# Designing a minibinder for regulatory protein RecX

The target is regulatory protein RecX from a Chloroflexota bacterium.

Target sequence: MAARRGRRSDPLAIALRYLASRSRSEAQIRQRLTSRGVSAEDVDAALERLRELGYVDDAEFAAAVIRSRTQGRARGLRLVEEELRAKGVSDDVATEALDHWYGDEVNVARPVAERQAARLHGFGFAEFRQRLGSFLVRRGFAHATAESLVTELWETYGVPD

Starting binder sequence: MSRKKRELIRELVGEVPFDVLLKIAVRKYRNKIYRYIEEWKNSGGSPSEAPELVRELIEILRDFVEELLRLIILYKEAERR

The two are predicted to dock like this:
């Protein structure tokens, strides 16, 4: 799209409209402005203004993503970290956000694991462990988390013979 | 709100509807509130820590109200001109 005869506020206005619907990382805003033909210098200036207004903050963005992904059909923190990186959050910011996460991964994983375990009828322990454990690891839960829940849920869902 | 922030917002008044800035501000402060409530709950939620939590929430709400009022004032100034 050809740039309108815009003033400095055109790039900032584009970014603000993009932010209206949800939080964005700085990288997402940069990509949006670049795709609209905004020069690198004007992208940098717009991001500086957004930071001054407090309307972009990658730490707050990361915290919001973590909060959203650790509820409901939750994902393990490994996948959440991968998502943060894919959205352009720096390693330092992602690590700090995950270090401040207050939750317990076993507790986050338990409802997800219970739903999957309820589907694993007729398997012996080795197959139950393999299927439930692999499922949990693929959803990003730590190996120790997966092992803990396999043991816990076998007593409920793995009986009877 | 700093003089710099007021100047930036004045530049935006003709370019961006009030509703856009309102949505962004509401989300900004909602997320700050969520963060402090969750941190307090995670720290055990001790009654001895409740005054510190209340003080922190009051500071967040004060900042939100100040930003909201400034936005309203600047948009009303633009209407009168």
């Amino acid at each position: 799209m050809a740039a309108r005869r815009g003033r400095r506020s055109d790039p900032l206005a584009i970014a603000l409209r993009y932010l209206a619907s949800r939080s964005r990382s700085e990288a997402q805003i940069r990509q949006r402005l670049t795709s609209r033909g905004v020069s690198a210098e004007d992208v940098d200036a717009a991001l500086e203004r957004l930071r001054e207004l407090g309307y972009v903050d990658d730490a707050e963005f990361a915290a919001a993503v973590i909060r959203s992904r650790t509820q409901g059909r939750a994902r393990g923190l490994r996948l959440v970290e991968e998502e943060l990186r894919a959205k352009g959050v720096s390693d330092d910011v992602a690590t700090e956000a995950l270090d401040h996460w207050y939750g317990d991964e076993v507790n986050v994983a338990r409802p997800v694991a219970e739903r999957q375990a309820a589907r694993l009828h007729g398997f012996g322990f080795a197959e139950f462990r393999q299927r439930l454990g692999s499922f949990l690891v693929r959803r990003g839960f730590a190996h120790a988390t997966a092992e803990s829940l396999v043991t816990e849920l076998w007593e409920t869902y793995g009986v009877p013979d | 709100m700093s003089r710099k922030k007021r100047e930036l917002i004045r530049e935006l008044v003709g370019e961006v509807p009030f509703d856009v800035l309102l949505k962004i501000a509401v989300r900004k402060y909602r997320n700050k509130i969520y963060r402090y409530i969750e941190e307090w709950k995670n720290s055990g939620g001790s009654p001895s820590e409740a005054p510190e939590l209340v003080r922190e929430l009051i500071e967040i709400l004060r900042d939100f109200v100040e930003e909201l009022l400034r936005l309203i004032i600047l948009y009303k100034e633009a209407e009168r001109r």

All structures and binding effects described here are computed predictions, not laboratory measurements.

## Candidate 1

Is Y34L something I'd regret ordering? Not really; predicted binding is about the same. On the binder's second helix, leucine rests against target R67 as tyrosine does, suggesting that the aromatic ring is dispensable. The starting sequence remains the working design.

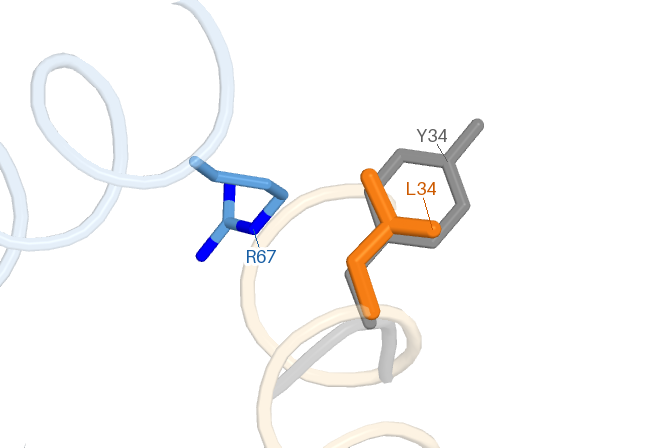
Y34L beside target R67, with the old side chain gray, the new one orange and the target blue. Each close-up shows one of several predicted models, with close polar atoms joined by dashes; only those that persist from model to model count as bonds in the text.

## Candidate 2

Is there any binding benefit from I24L? No benefit and no harm are predicted. Both isomers reach from helix 2 to the target's hydrophobic L16, L19 and Y55. Binder K4 gains a salt bridge to target E52, while hydrogen bonds to target S23 and R67 disappear. I24 stays.

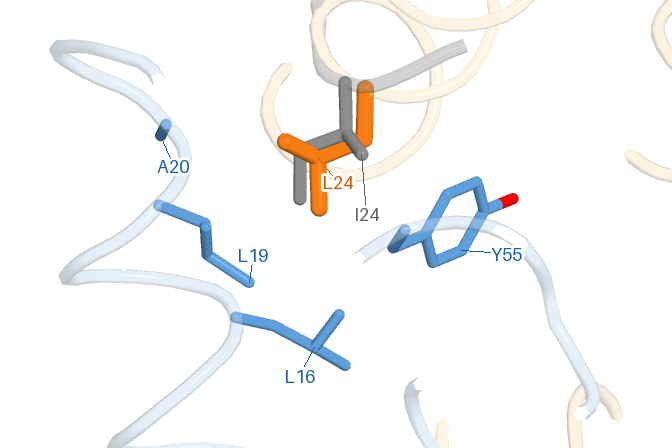
I24L with target L16, L19, A20 and Y55.

## Candidate 3

Would E15L be a step backward for this binder? No, it is a predicted step forward. Glutamate on helix 1 only grazes target D10, A13 and R17, whereas leucine settles against target D10 and L12. It probably helps by covering nonpolar surface and removing a negative charge near the aspartate. E15L enters the working design.

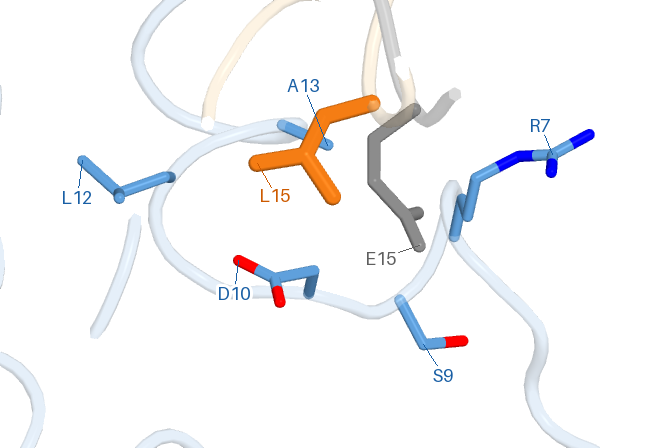
E15L with target R7, S9, D10, L12 and A13.

## Candidate 4

Would I regret ordering K4R, L8I and K28L together? Not really; modelled binding holds steady. On helix 1, arginine keeps the salt bridge to target E52 but approaches the positive R49, which residue 8 no longer contacts. On helix 2, residue 28 loses its hydrogen bond to the target's L53 backbone but still meets Y55. None is kept.

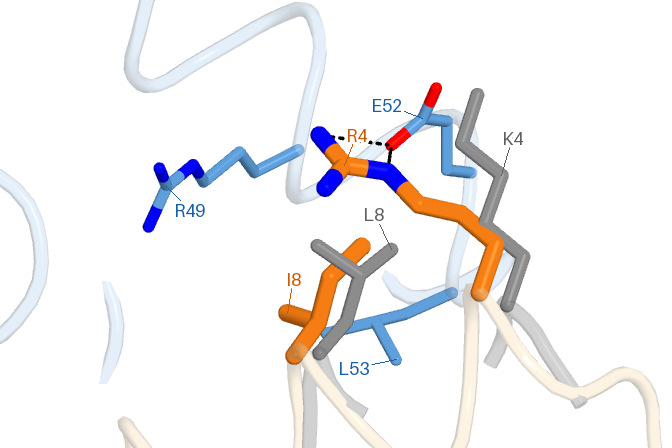
L8I and K4R with target R49, E52 and L53.

## Candidate 5

Does binding benefit from K5Q, Y34L and E38M? Yes, a benefit is predicted. Lysine 5 scarcely reaches target E52 and L53, while glutamine lies against both and hydrogen-bonds to the E52 backbone. On helix 2, methionine 38 gives up a salt bridge to target R67 but spans R67 and W101, a good setting for a flexible nonpolar chain. Residue 34 stays against R67.

Binder R35 and E39 also gain contact with W101. Improved fit on either helix could explain the result, so no single change earns the credit. All three join the working design.

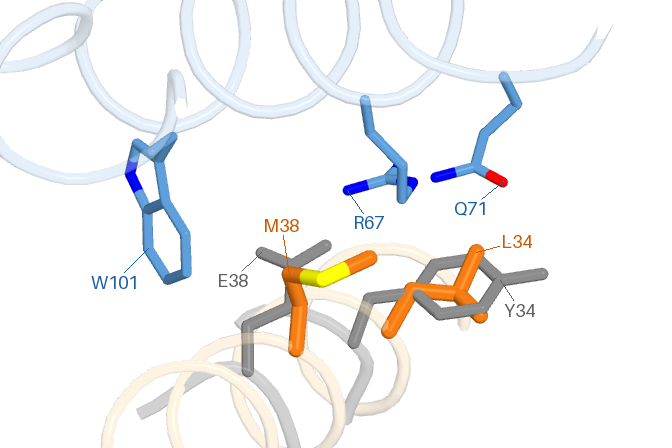
E38M and Y34L with target R67, Q71 and W101.

## Candidate 6

Would K23I set the binder back? No, the prediction is more like standing still. Either side chain on helix 2 touches target A20, whose methyl group apparently suits lysine's carbon chain as well as it suits isoleucine. K23 stays.

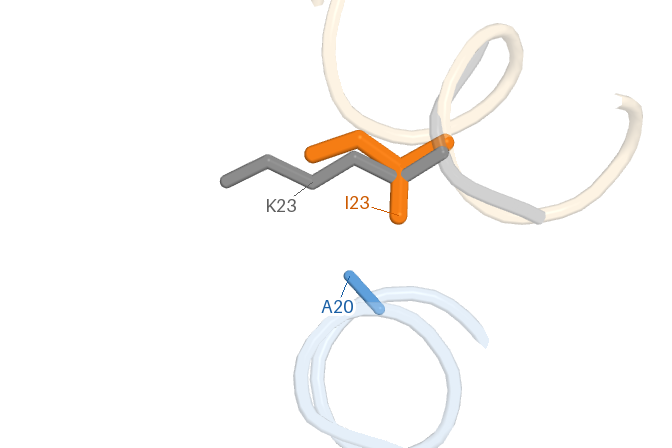
K23I beside target A20.

## Candidate 7

Are I9S, R27W and K28F an order I'd regret? Probably; predicted binding gets worse. Small, polar serine on helix 1 loses isoleucine's contact with target L53. On helix 2, tryptophan keeps arginine's hydrogen bond to the target's L19 backbone but drops the one to A20. Phenylalanine loses lysine's hold on target L53, G54 and Y55. Any of these losses could contribute, and the changes are discarded.

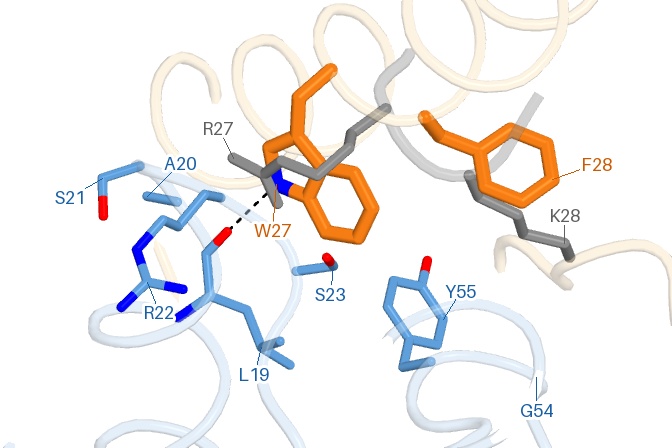
R27W and K28F with target L19 through S23, G54 and Y55.

## Candidate 8

Does E49G offer any binding benefit? None is predicted, nor any harm. Neither glutamate nor glycine at this helix 3 position makes lasting contact with the target, which likely explains the indifference. The working design is unchanged.

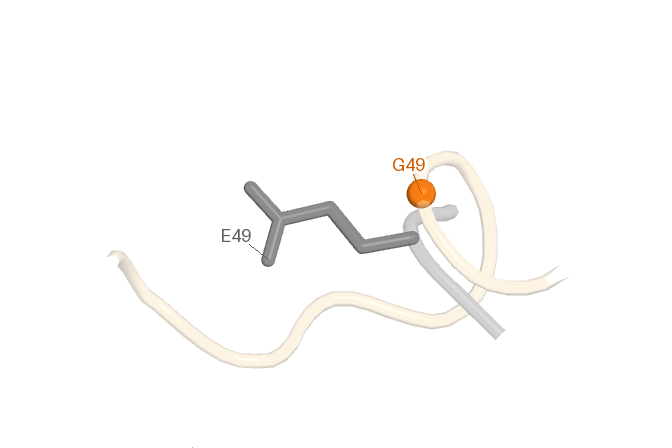
E49G, with no target residue near enough to draw.

## Candidate 9

Is N42I a step backward? No, computed binding stays about level. Asparagine on helix 2 only brushes target H100 and W101, while isoleucine sits against W101. The added hydrophobic contact brings no evident gain, and N42 stays.

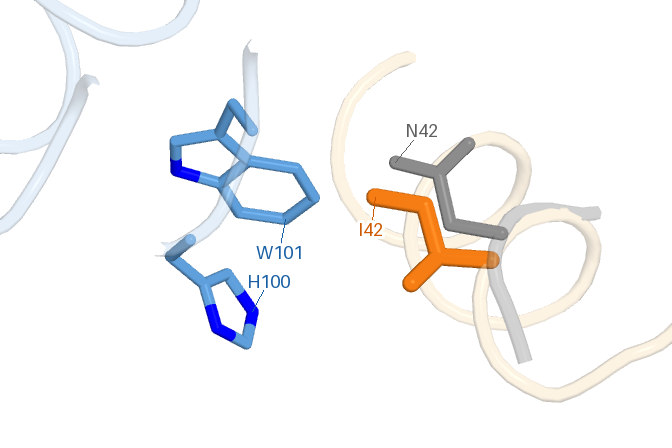
N42I with target H100 and W101.

## Candidate 10

Would I be sorry to order I9L, P17G and K23A? Probably; predicted binding is far worse. Leucine 9 only skims target L53, where isoleucine sits firmly, and binder K4 and Q5 lose packing against target E52. Residue 17, in the loop after helix 1, has no stable target contact either way, and residue 23 still meets target A20.

A poorer fit at position 9 or a more flexible glycine loop could unsettle helix 1, but this candidate cannot separate them. None is kept.

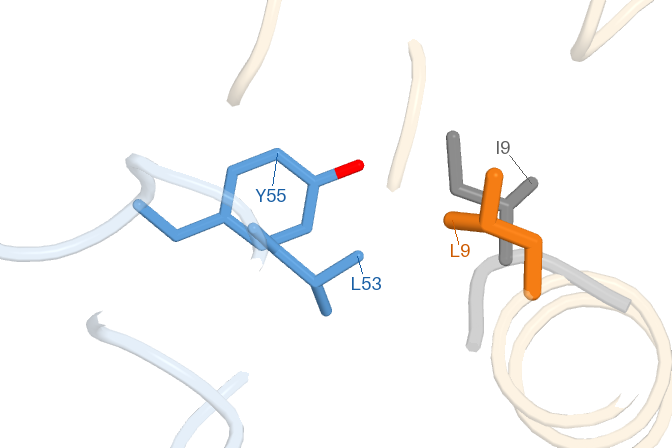
I9L with target L53 and Y55.

## Candidate 11

Is anything gained from L12A? No predicted gain, and no loss. The binder's leucine on helix 1 contacts target L12, L16 and L53, whereas alanine just grazes L16. New contacts from binder E11 to target L12 and binder L15 to target A13 may compensate. The leucine stays.

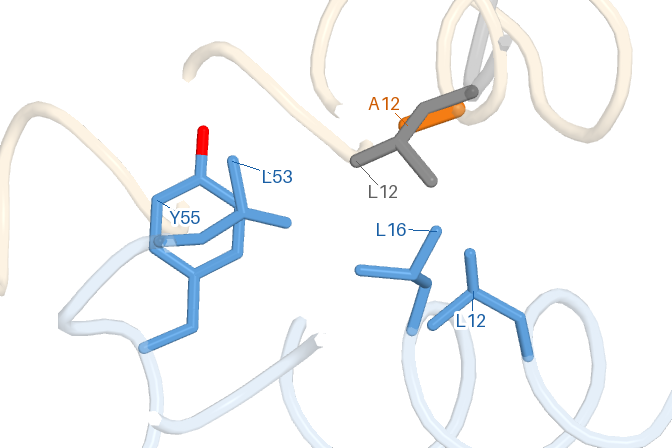
Binder L12A with target L12, L16, L53 and Y55.

## Candidate 12

Would K4R alone be a backward move? No, the binder is predicted to hold its ground. Lysine lies against target E52, and arginine forms a salt bridge with it. Arginine also nears target R49, whose like charge may offset the attraction. K4 stays.

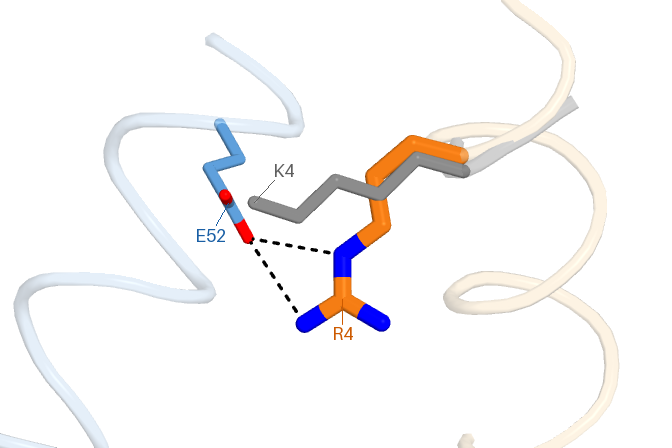
K4R beside target E52.

## Candidate 13

Would ordering L8I, L12A and K32A bring regret? Not really; expected binding is much the same. Isoleucine 8 preserves leucine's contacts with target R49, E52 and L53. Alanine 12 again withdraws from the target's leucines as neighbouring binder residues add contacts. Residue 32 on helix 2 hardly reaches target E60 in either form. None is adopted.

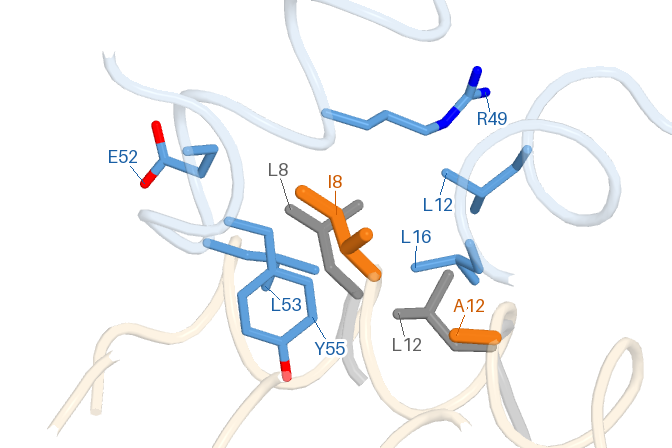
Binder L8I and L12A with target L12, L16, R49, E52, L53 and Y55.

## Candidate 14

Any binding benefit from K4R, G14S and N42V? Neither benefit nor harm is predicted. Arginine again pairs with target E52 close to the positive R49. Before and after, residue 14 on helix 1 only brushes target R7, as residue 42 does target H100 and W101. The working design stands.

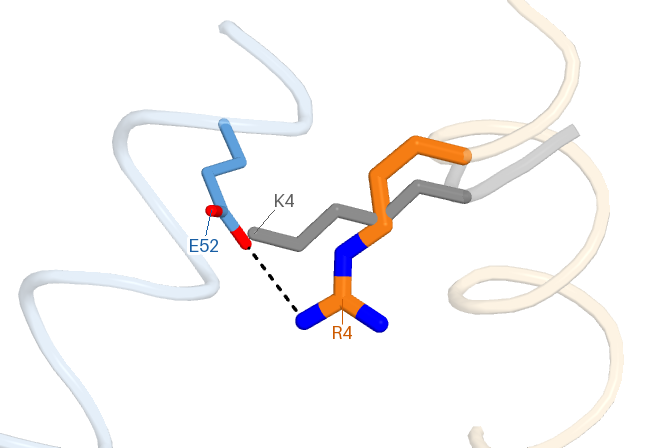
K4R next to target E52.

## Candidate 15

Would L12Y, L34E and R35V be a step backward? Yes, modelled binding worsens. Tyrosine keeps leucine's contacts, adding target Y55 and a hydrogen bond to the R49 backbone. Glutamate 34 still lies against target R67, without forming a salt bridge. Valine 35 retains target W101 but loses arginine's salt bridge to E60, which binder K32 takes up.

Losing arginine's reach or putting polar groups at formerly nonpolar positions may be costly, but the contacts do not settle the cause. All three are dropped.

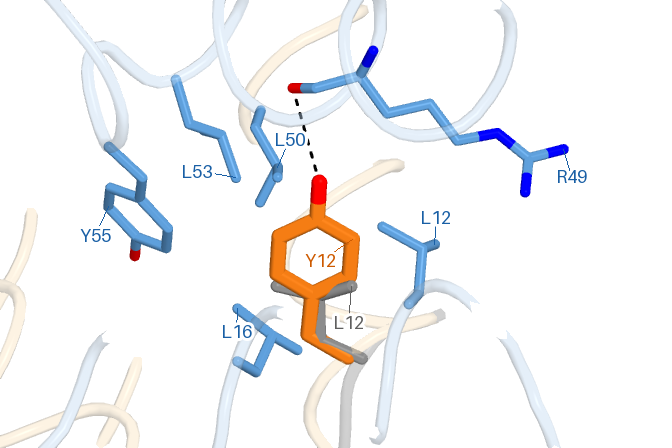
Binder L12Y with target L12, L16, R49, L50, L53 and Y55.

## Candidate 16

Might I regret ordering G14S, L22K and A78D? Not really; predicted binding hardly moves. Residue 14 trades a glancing contact with target R7 for one with target R4, which aspartate 78 on helix 3 now also skims. Residue 22 on helix 2 remains off the interface. None is carried forward.

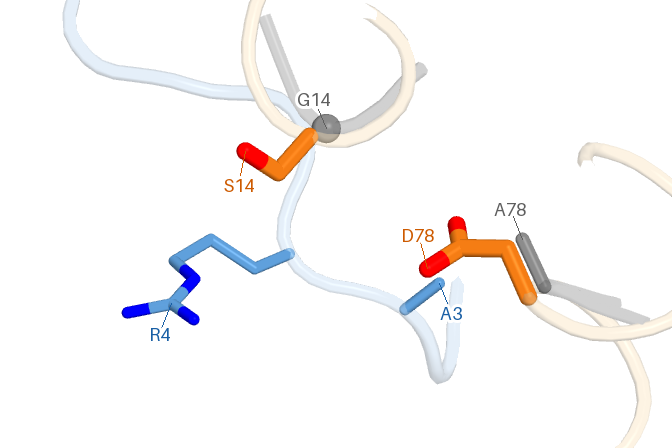
G14S and A78D with target A3 and R4.

## Candidate 17

Does K23A alone bring any benefit? No benefit and no harm, by prediction. Alanine meets target A20 as lysine does, so neither length nor charge seems necessary. This points toward I9L, P17G or the combination as the trouble in candidate 10. K23 stays.

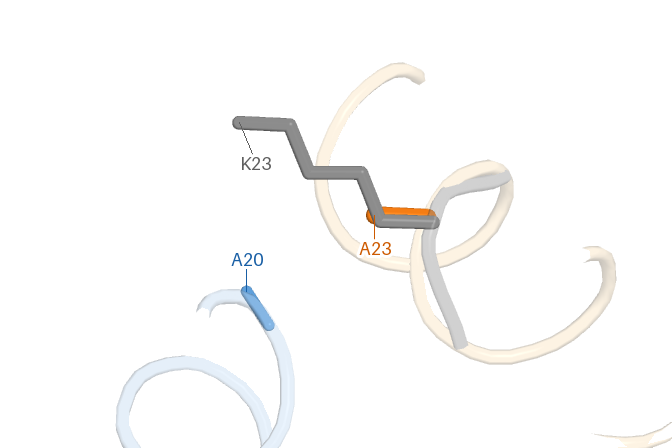
K23A beside target A20.

## What RecX wants from a binder

The best design carries K5Q, E15L, Y34L and E38M. It is predicted to bind far better than the start, with a confidently modelled interface.

Final binder sequence: MSRKQRELIRELVGLVPFDVLLKIAVRKYRNKILRYIMEWKNSGGSPSEAPELVRELIEILRDFVEELLRLIILYKEAERR

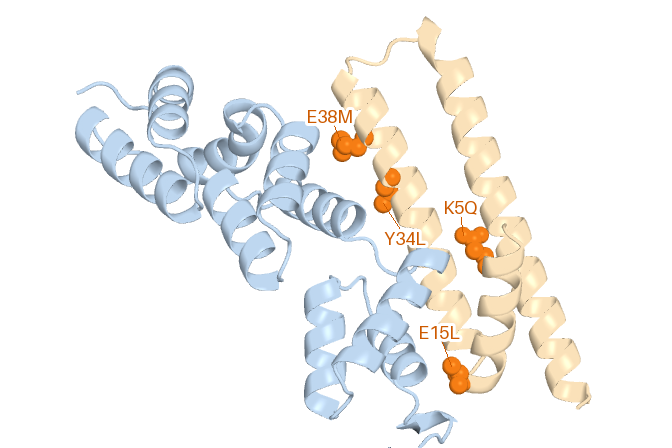
The final complex, with the target pale blue, the binder pale orange and the changed side chains as orange spheres.

The predictions favor nonpolar cover for target L12, L16, L19, L53 and Y55, supplied by binder L8, I9, L12, L15, V16, V20, L21 and I24. Leucine in place of glutamate at position 15 is the only gain traced to a single change. Binder Q5, L34 and M38 are favored as a group, with glutamine bonding to the target's backbone and the nonpolar pair covering target R67 and W101.

Long polar side chains complete the modelled interface: binder R27 and K28 donate hydrogen bonds to the target's backbone, and R35 pairs with target E60. The K28 bond appears dispensable, since a candidate with leucine there holds level. Binder positions 12 and 23 tolerate alanine, and the changes tried at 4, 14, 42 and 49 offer no predicted gain.

The predictions disfavor replacing binder I9 alongside either aromatics at 27 and 28 or glycine at 17 with alanine at 23. They also disfavor combining L12Y, L34E and R35V. These warnings apply to groups of changes, so keeping I9, P17, R27 and R35 is a sensible precaution, though none is individually shown to be essential.